# Reshaping a minibinder for ClpS

The target was the ATP-dependent Clp protease adapter protein ClpS, from the Rhizobium/Agrobacterium group.

Target sequence: MPQKVIVGQPKVKTRPKLEQPRLYKVILTNDDYTPREFVTIVLKAVFRMSEETGNRVMMTAHRFGSAVVVVCTKDIAETKSTEANDLAKEAGFPLLFTIEPEE

Starting binder: SAEAKAQNLVDMTRTIFEEVQEAKKEGMPPGIIAMAEIVFYYLARKLEKFLKENPGLYDKYMPILMELLKKFAQ

Predicted structure:
């Protein structure tokens, strides 16, 4: 830190008004009705995962009830989760992607 | 941006195309293949609609979509 954090000048250095961009997790929730192959297909198509990575994320959700798919800006998380949920709905499956702040 | 959305739709449509072809090659259950085909046509229609709403992108992306549709019908 090149600057003291204490008040050293009459014009106190205000904290930067830049807050770090708030990041969001996209969460895949396991269900017993969506075929595993379809989950992997969605992960590959929407989130650009390899077959290997998609299978690992799908199995994490299967084993632990949910998995973090990606951490990104809110806008991207909303867009990607909506795309994934729309594919699931079109195919007739209850597969669900949600978002939450990473905090 | 509109171009980023068009490219994303192309990328998703192409990925699903490839997954359908691979599933057929691997002899996956017909139900899995059918659901992937439904998703392919959904994405293709979504891309087509998007390009009609964004004419500046039509010349670049419509040929790509038409090629994918042609190959898929084979």
């Amino acid at each position: 830190m090149p600057q003291k954090v204490i008040v050293g000048q009459p014009k106190v250095k205000t904290r930067p008004k830049l807050e770090q961009p708030r990041l969001y997790k996209v969460i895949l929730t396991n269900d017993d009705y969506t075929p595993r192959e379809f989950v992997t297909i969605v992960l590959k198509a929407v989130f650009r995962m390899s077959e290997e990575t998609g299978n690992r994320v799908m199995m994490t959700a299967h084993r632990f009830g949910s998995a973090v798919v990606v951490v990104c800006t809110k806008d991207i998380a909303e867009t990607k989760s909506t795309e994934a949920n729309d594919l699931a709905k079109e195919a007739g499956f209850p597969l669900l992607f949600t978002i939450e702040p990473e905090e | 941006s509109a171009e980023a959305k068009a490219q994303n739709l192309v990328d998703m449509t192409r990925t699903i195309f490839e997954e359908v072809q691979e599933a057929k090659k691997e002899g996956m259950p017909p139900g899995i293949i059918a659901m992937a085909e439904i998703v392919f046509y959904y994405l293709a229609r979504k891309l087509e609609k998007f390009l009609k709403e964004n004419p500046g992108l039509y010349d670049k992306y419509m040929p790509i979509l038409m090629e994918l549709l042609k190959k898929f019908a084979q």

Every structure and every effect on binding here came from a computer's assessment of the interface, rather than from measurement.

## Design 1

In the p.Met35Ile + p.Leu43Gly variant, predicted recognition of ClpS was far poorer than at the start. On the binder's second helix, Met35 had rested against target Phe93, and Leu43 against target Leu87. The variant could not be placed reliably, so its contacts offered no explanation. The starting binder remained the working design.

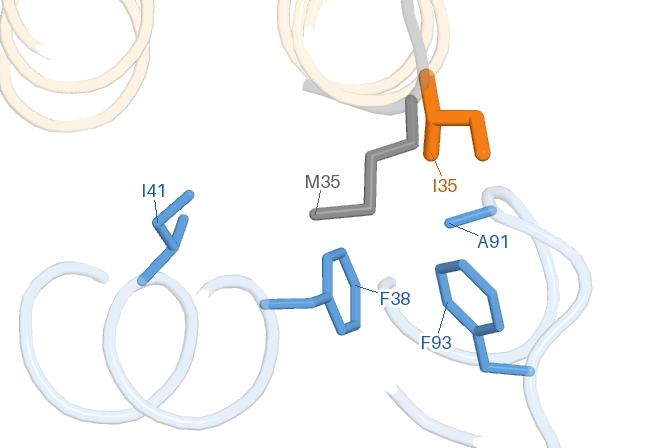
p.Met35Ile overlaid on the earlier pose near target Phe38 and Phe93, with the old side chain gray, the new one orange and target residues blue. Dashes in these pictures mark polar contacts in a single prediction; the description keeps to bonds found in a majority of the models.

## Design 2

Predicted affinity after p.Ile38His + p.Leu43Phe fell sharply. Both new side chains kept their old partners, with His38 adding target Ala91 and Phe43 adding target Ala45 and Glu83. However, binder Asn8 lost its hydrogen bond to Glu83, and binder Met28 and Ile32 lost packing contacts. The rings may have shifted how the binder sat.

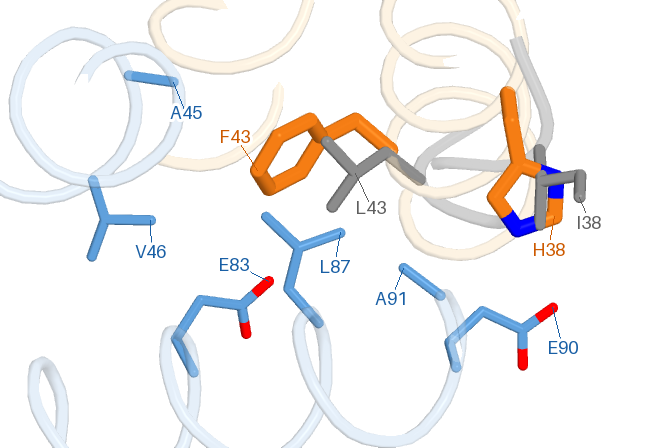
p.Ile38His + p.Leu43Phe with target Ala45, Glu83, Leu87, Glu90 and Ala91.

## Design 3

For the p.Ile16Val variant, the interface was predicted to bind far better. Ile16, on the binder's first helix, had pressed against target Ala45, whereas valine only grazed it and target Ile41. Binder Met35 also reached target Glu37. Removing one carbon perhaps relieved crowding, and this became the working design.

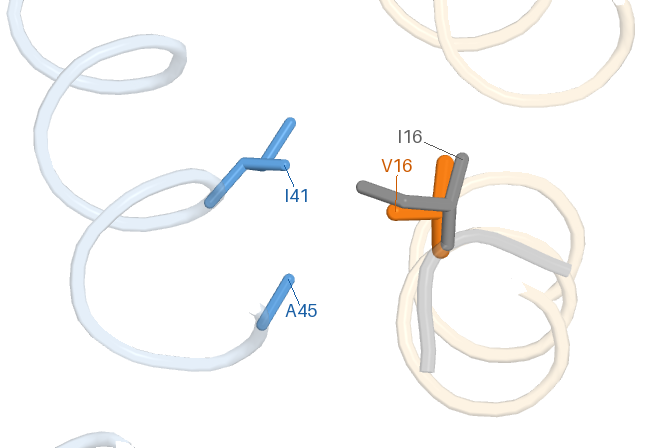
p.Ile16Val beside target Ile41 and Ala45.

## Design 4

When p.Glu19Asp + p.Leu57Val was introduced, modelled binding tightened. The shorter Asp19 stopped packing against target Ile41 and Lys44, but kept the salt bridge to Lys44 and stayed near the target's negatively charged Glu51. Binder position 57, in a loop, had no consistent contact either way. The contacts left the gain unexplained, and both mutations were carried forward.

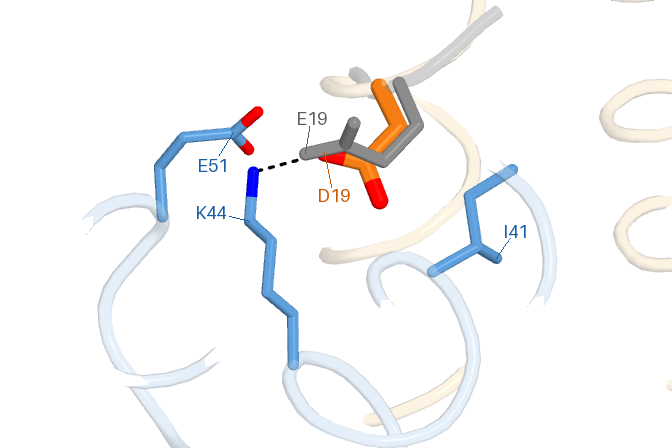
p.Glu19Asp with target Ile41, Lys44 and Glu51.

## Design 5

Introducing p.Asp11Trp gave no real shift in predicted binding, and it was not kept. This first-helix position traded a salt bridge with target Arg48 for packing against the same residue. Aromatic rings can interact favorably with arginine, which may have offset the lost charge pair.

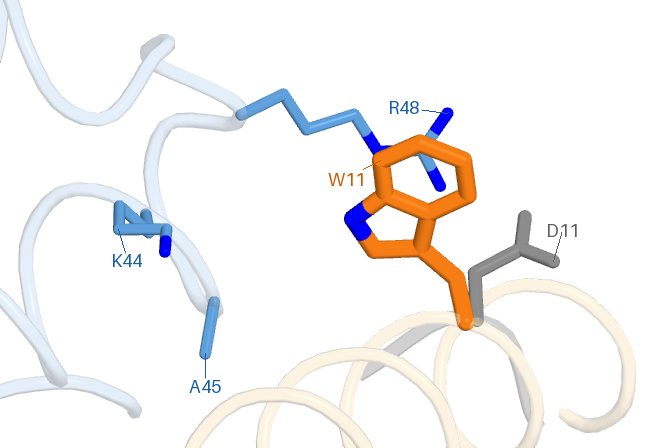
p.Asp11Trp near target Lys44, Ala45 and Arg48.

## Design 6

Carrying p.Ile32Tyr + p.Val39Leu, the binder was expected to bind worse than the working design. Tyr32 retained target Glu37 and added Ile41, while Leu39 met target Phe38 and Leu87 as valine had. The extra bulk possibly displaced second-helix neighbors: binder Met35 lost target Pro35 and Glu37, and binder Ile38 lost target Glu90.

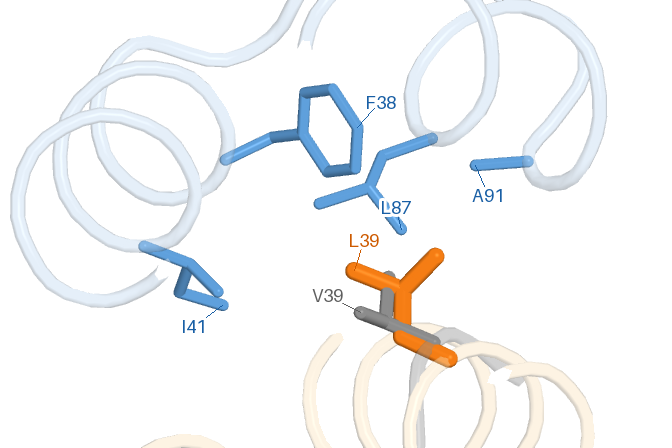
p.Val39Leu among target Phe38, Ile41, Leu87 and Ala91.

## Design 7

In the p.Asp11Gln + p.Tyr42His variant, computed recognition roughly equalled that of the working design. Neutral Gln11 touched target Arg48 without a salt bridge. His42 left target Leu87, kept Glu90 and hydrogen-bonded to Asp86, which also paired with binder Lys46. Gains and losses may have balanced, and neither mutation was kept.

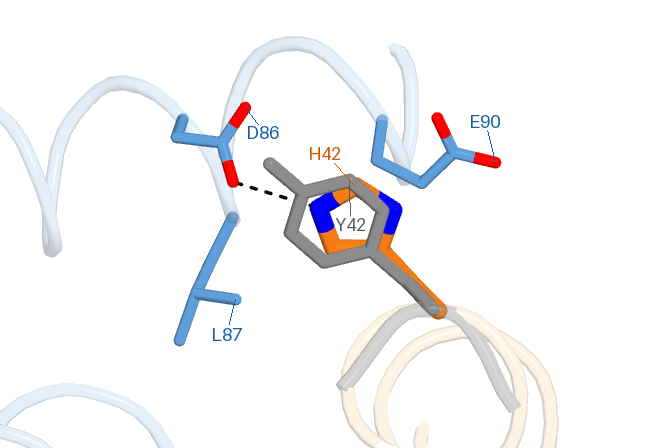
p.Tyr42His with target Asp86, Leu87 and Glu90.

## Design 8

Modelled affinity after p.Thr15Tyr was greatly reduced. The binder's small Thr15 had fitted against target Lys44 and Ala45, whereas tyrosine lay against Ala45 and Arg48. Over on the second helix, binder Arg45 lost its salt bridge with target Glu90, suggesting that the large ring disturbed the wider fit.

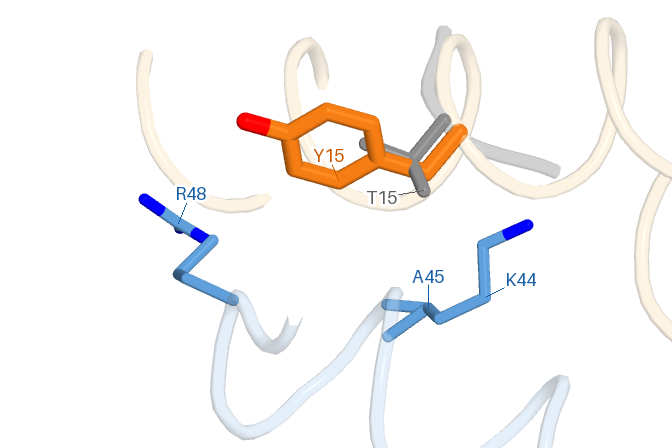
p.Thr15Tyr beside target Lys44, Ala45 and Arg48.

## Design 9

For p.Asp11Glu + p.Ile32Lys, the interface was predicted to bind far worse. Glu11 preserved the salt bridge with target Arg48. Lys32 still touched target Glu37 but formed no salt bridge, despite their opposite charges. Binder Met35 lost Glu37, while binder Ile38 and Val39 gained contacts, leaving no clear cause.

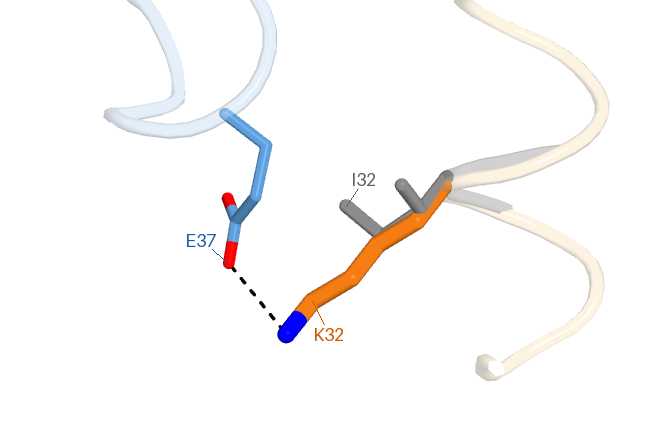
p.Ile32Lys next to target Glu37.

## Design 10

With p.Asp11Trp + p.Met12Gly introduced, computed binding became much looser. Trp11 spread over target Lys44, Ala45 and Arg48. Binder Met12 had covered target Ala45, Val46 and Glu83, but glycine merely brushed Ala45, and binder Asn8 lost its hydrogen bonds to target Lys80 and Glu83. Since p.Asp11Trp alone was tolerated, losing methionine was the likelier cause.

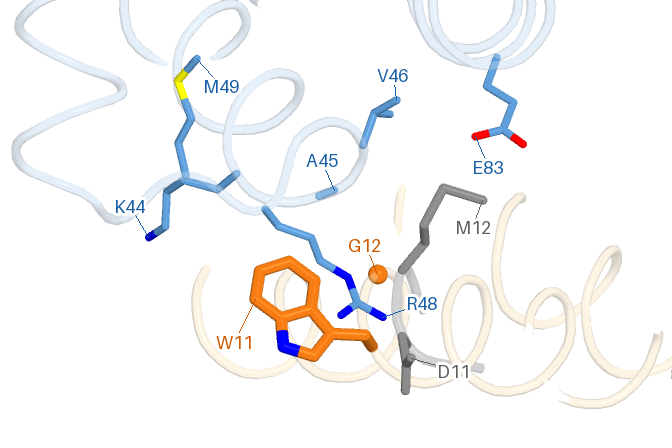
p.Asp11Trp + p.Met12Gly with target Ala45, Val46, Arg48 and Glu83.

## Design 11

Introducing p.Leu43Trp brought a steep decline in predicted binding. Tryptophan contacted target Val46 instead of Leu87. Although new packing appeared elsewhere, binder Asn8 again lost its hydrogen bonds, and binder Met12 came off target Glu83. The ring was probably too large for the space leucine had occupied.

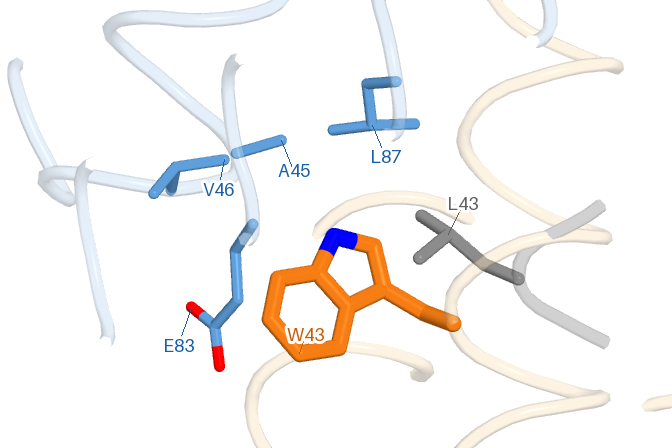
p.Leu43Trp among target Ala45, Val46, Glu83 and Leu87.

## Design 12

Carrying p.Met35Ile alone, the binder was predicted to bind worse than the working design. Methionine had spanned target Pro35, Glu37, Phe38 and Phe93, whereas isoleucine kept only the phenylalanines. Binder Ile38 also lost target Glu90. The shorter, branched side chain apparently lacked the reach for this patch.

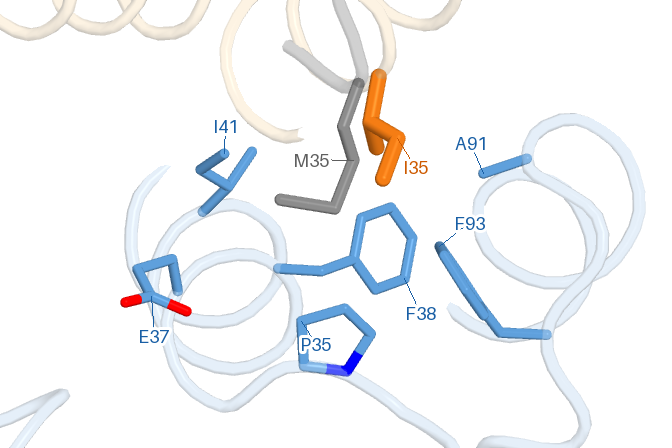
p.Met35Ile with target Pro35, Glu37, Phe38 and Phe93.

## Design 13

In the p.Met12Ile + p.Asp19Val variant, predicted recognition was far poorer. The mutations replaced the methionine lying across target Ala45, Val46 and Glu83, and removed the charge paired with target Lys44. Either could have mattered, but the modelled complex was too uncertain to show new contacts.

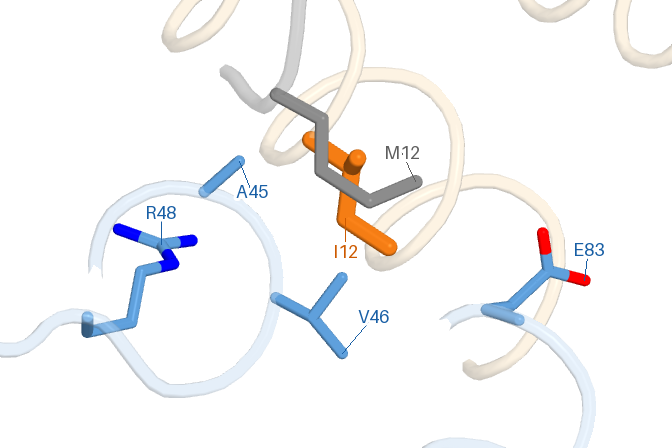
p.Met12Ile near target Ala45, Val46, Arg48 and Glu83.

## Design 14

Expected affinity after p.Ala36Ser + p.Leu43Lys dropped steeply. Ser36, like alanine, only skimmed target Ile41. Lys43 left target Leu87 for a salt bridge with target Glu83 and a hydrogen bond to the backbone of target Ala45. Binder Asn8 lost its own hydrogen bonds, so the new polar links may have come at the expense of better interactions.

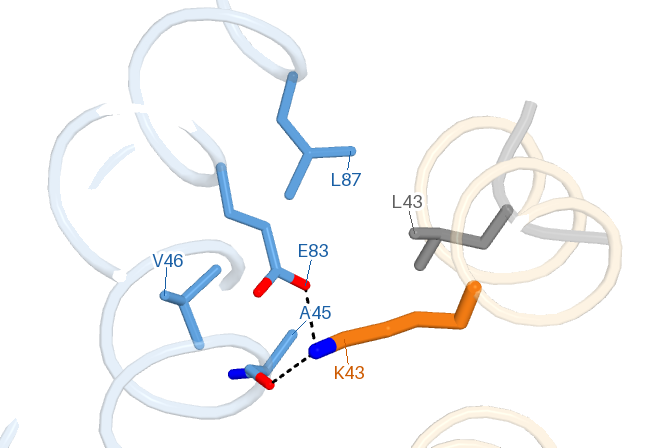
p.Leu43Lys with target Ala45, Val46, Glu83 and Leu87.

## Design 15

For p.Val16Met + p.Leu43Glu, the interface was computed to bind far worse, and no dependable arrangement emerged. Methionine might have restored crowding near target Ala45, while glutamate put a charge where leucine had met the target's hydrophobic Leu87. Their effects could not be separated.

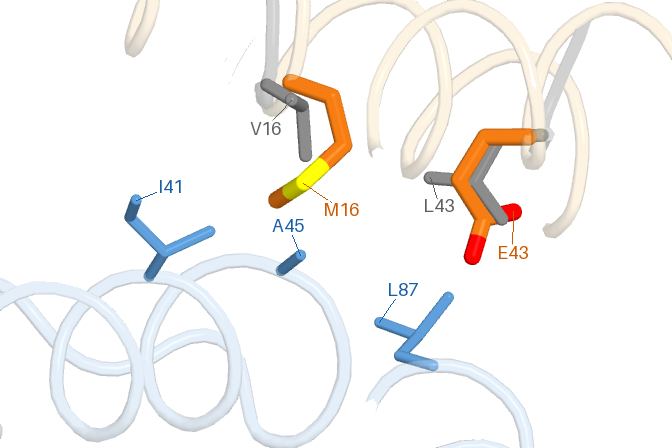
p.Val16Met + p.Leu43Glu overlaid on the earlier pose near target Ile41, Ala45 and Leu87.

## Design 16

When p.Tyr41His was introduced, predicted binding held about steady. Although position 41 lay on the binder's second helix, neither ring made lasting contact with ClpS, which probably explained the indifference. The mutation was not retained.

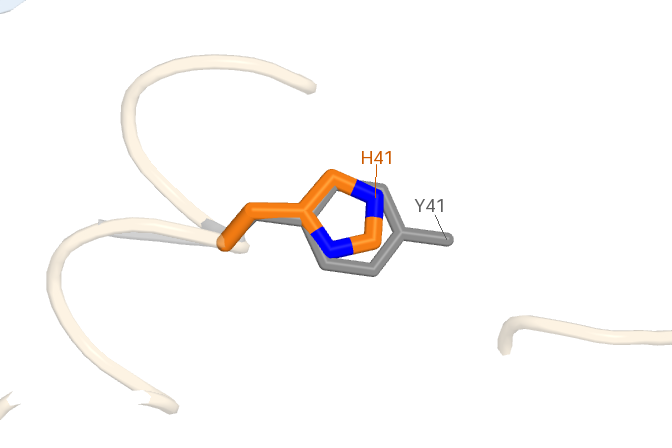
p.Tyr41His, with no target residue close enough to draw.

## Design 17

Introducing p.Ile38Gly + p.Phe72Ile improved predicted binding. Glycine gave up isoleucine's contact with target Glu90, and binder Val39 lost target Leu87. Position 72, on the binder's third helix, had no regular partner on ClpS before or after. These contacts did not explain the gain, and neither mutation could be credited alone. Both joined the working design.

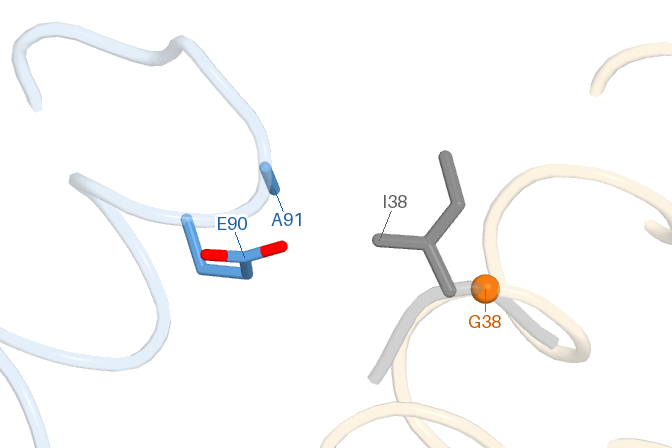
p.Ile38Gly near target Glu90 and Ala91.

## Design 18

Carrying p.Ile32Thr, the binder was expected to bind much like the working design. Threonine leaned on target Glu37 as isoleucine had, suggesting that a smaller, more polar branched side chain sufficed. The working design stayed unchanged.

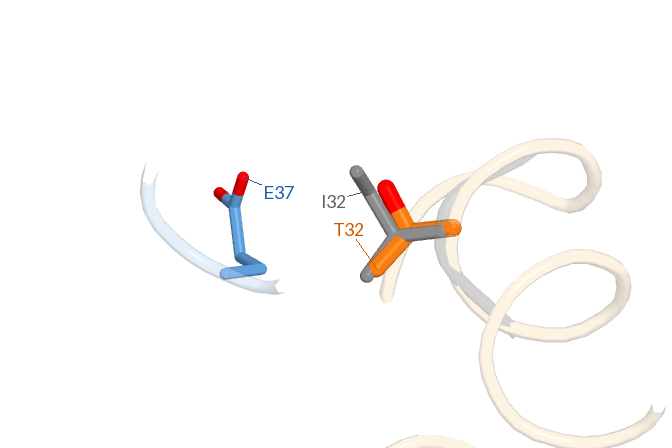
p.Ile32Thr beside target Glu37.

## The best design

Design 17 ranked highest, with predicted binding far better than the start's. It carried p.Ile16Val + p.Glu19Asp + p.Ile38Gly + p.Leu57Val + p.Phe72Ile.

Final sequence: SAEAKAQNLVDMTRTVFEDVQEAKKEGMPPGIIAMAEGVFYYLARKLEKFLKENPGVYDKYMPILMELLKKIAQ

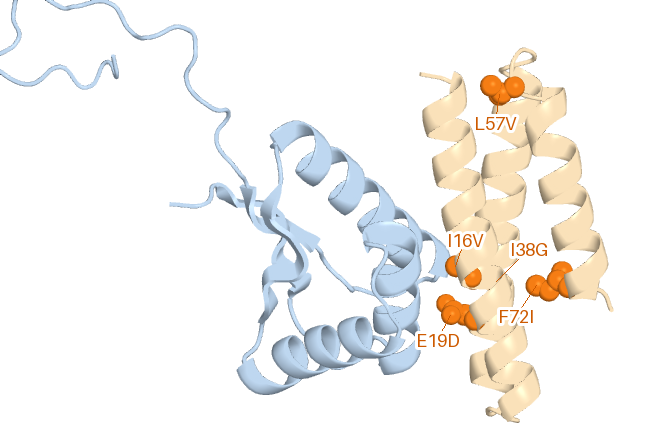
The final complex, with ClpS pale blue, the binder pale orange and side chains that differ from the start as orange spheres.

## What ClpS wants from a binder

The predictions favored hydrophobic side chains of well-matched size: binder Met12 across target Ala45, Val46 and Glu83, binder Met35 reaching target Pro35, Glu37, Phe38 and Phe93, and binder Leu43 against target Leu87. Every design replacing Leu43 fared far worse, though only tryptophan was tried alone. Near target Ala45, the compact binder residues Thr15 and Val16 were preferred to tyrosine and isoleucine, respectively.

Around this core, the best model paired binder Asp19 with target Lys44, binder Arg45 with target Glu90, and binder Asp11 with target Arg48, although that last salt bridge appeared replaceable. Binder Asn8 hydrogen-bonded to target Arg48, Lys80 and Glu83. It was never mutated, but losing its bonds repeatedly accompanied large predicted declines.

The predictions argued against bulky rings at binder positions 15 and 43, charge at 43, and shortening either interface methionine. Overall, they favored preserving this fit over simply adding contacts.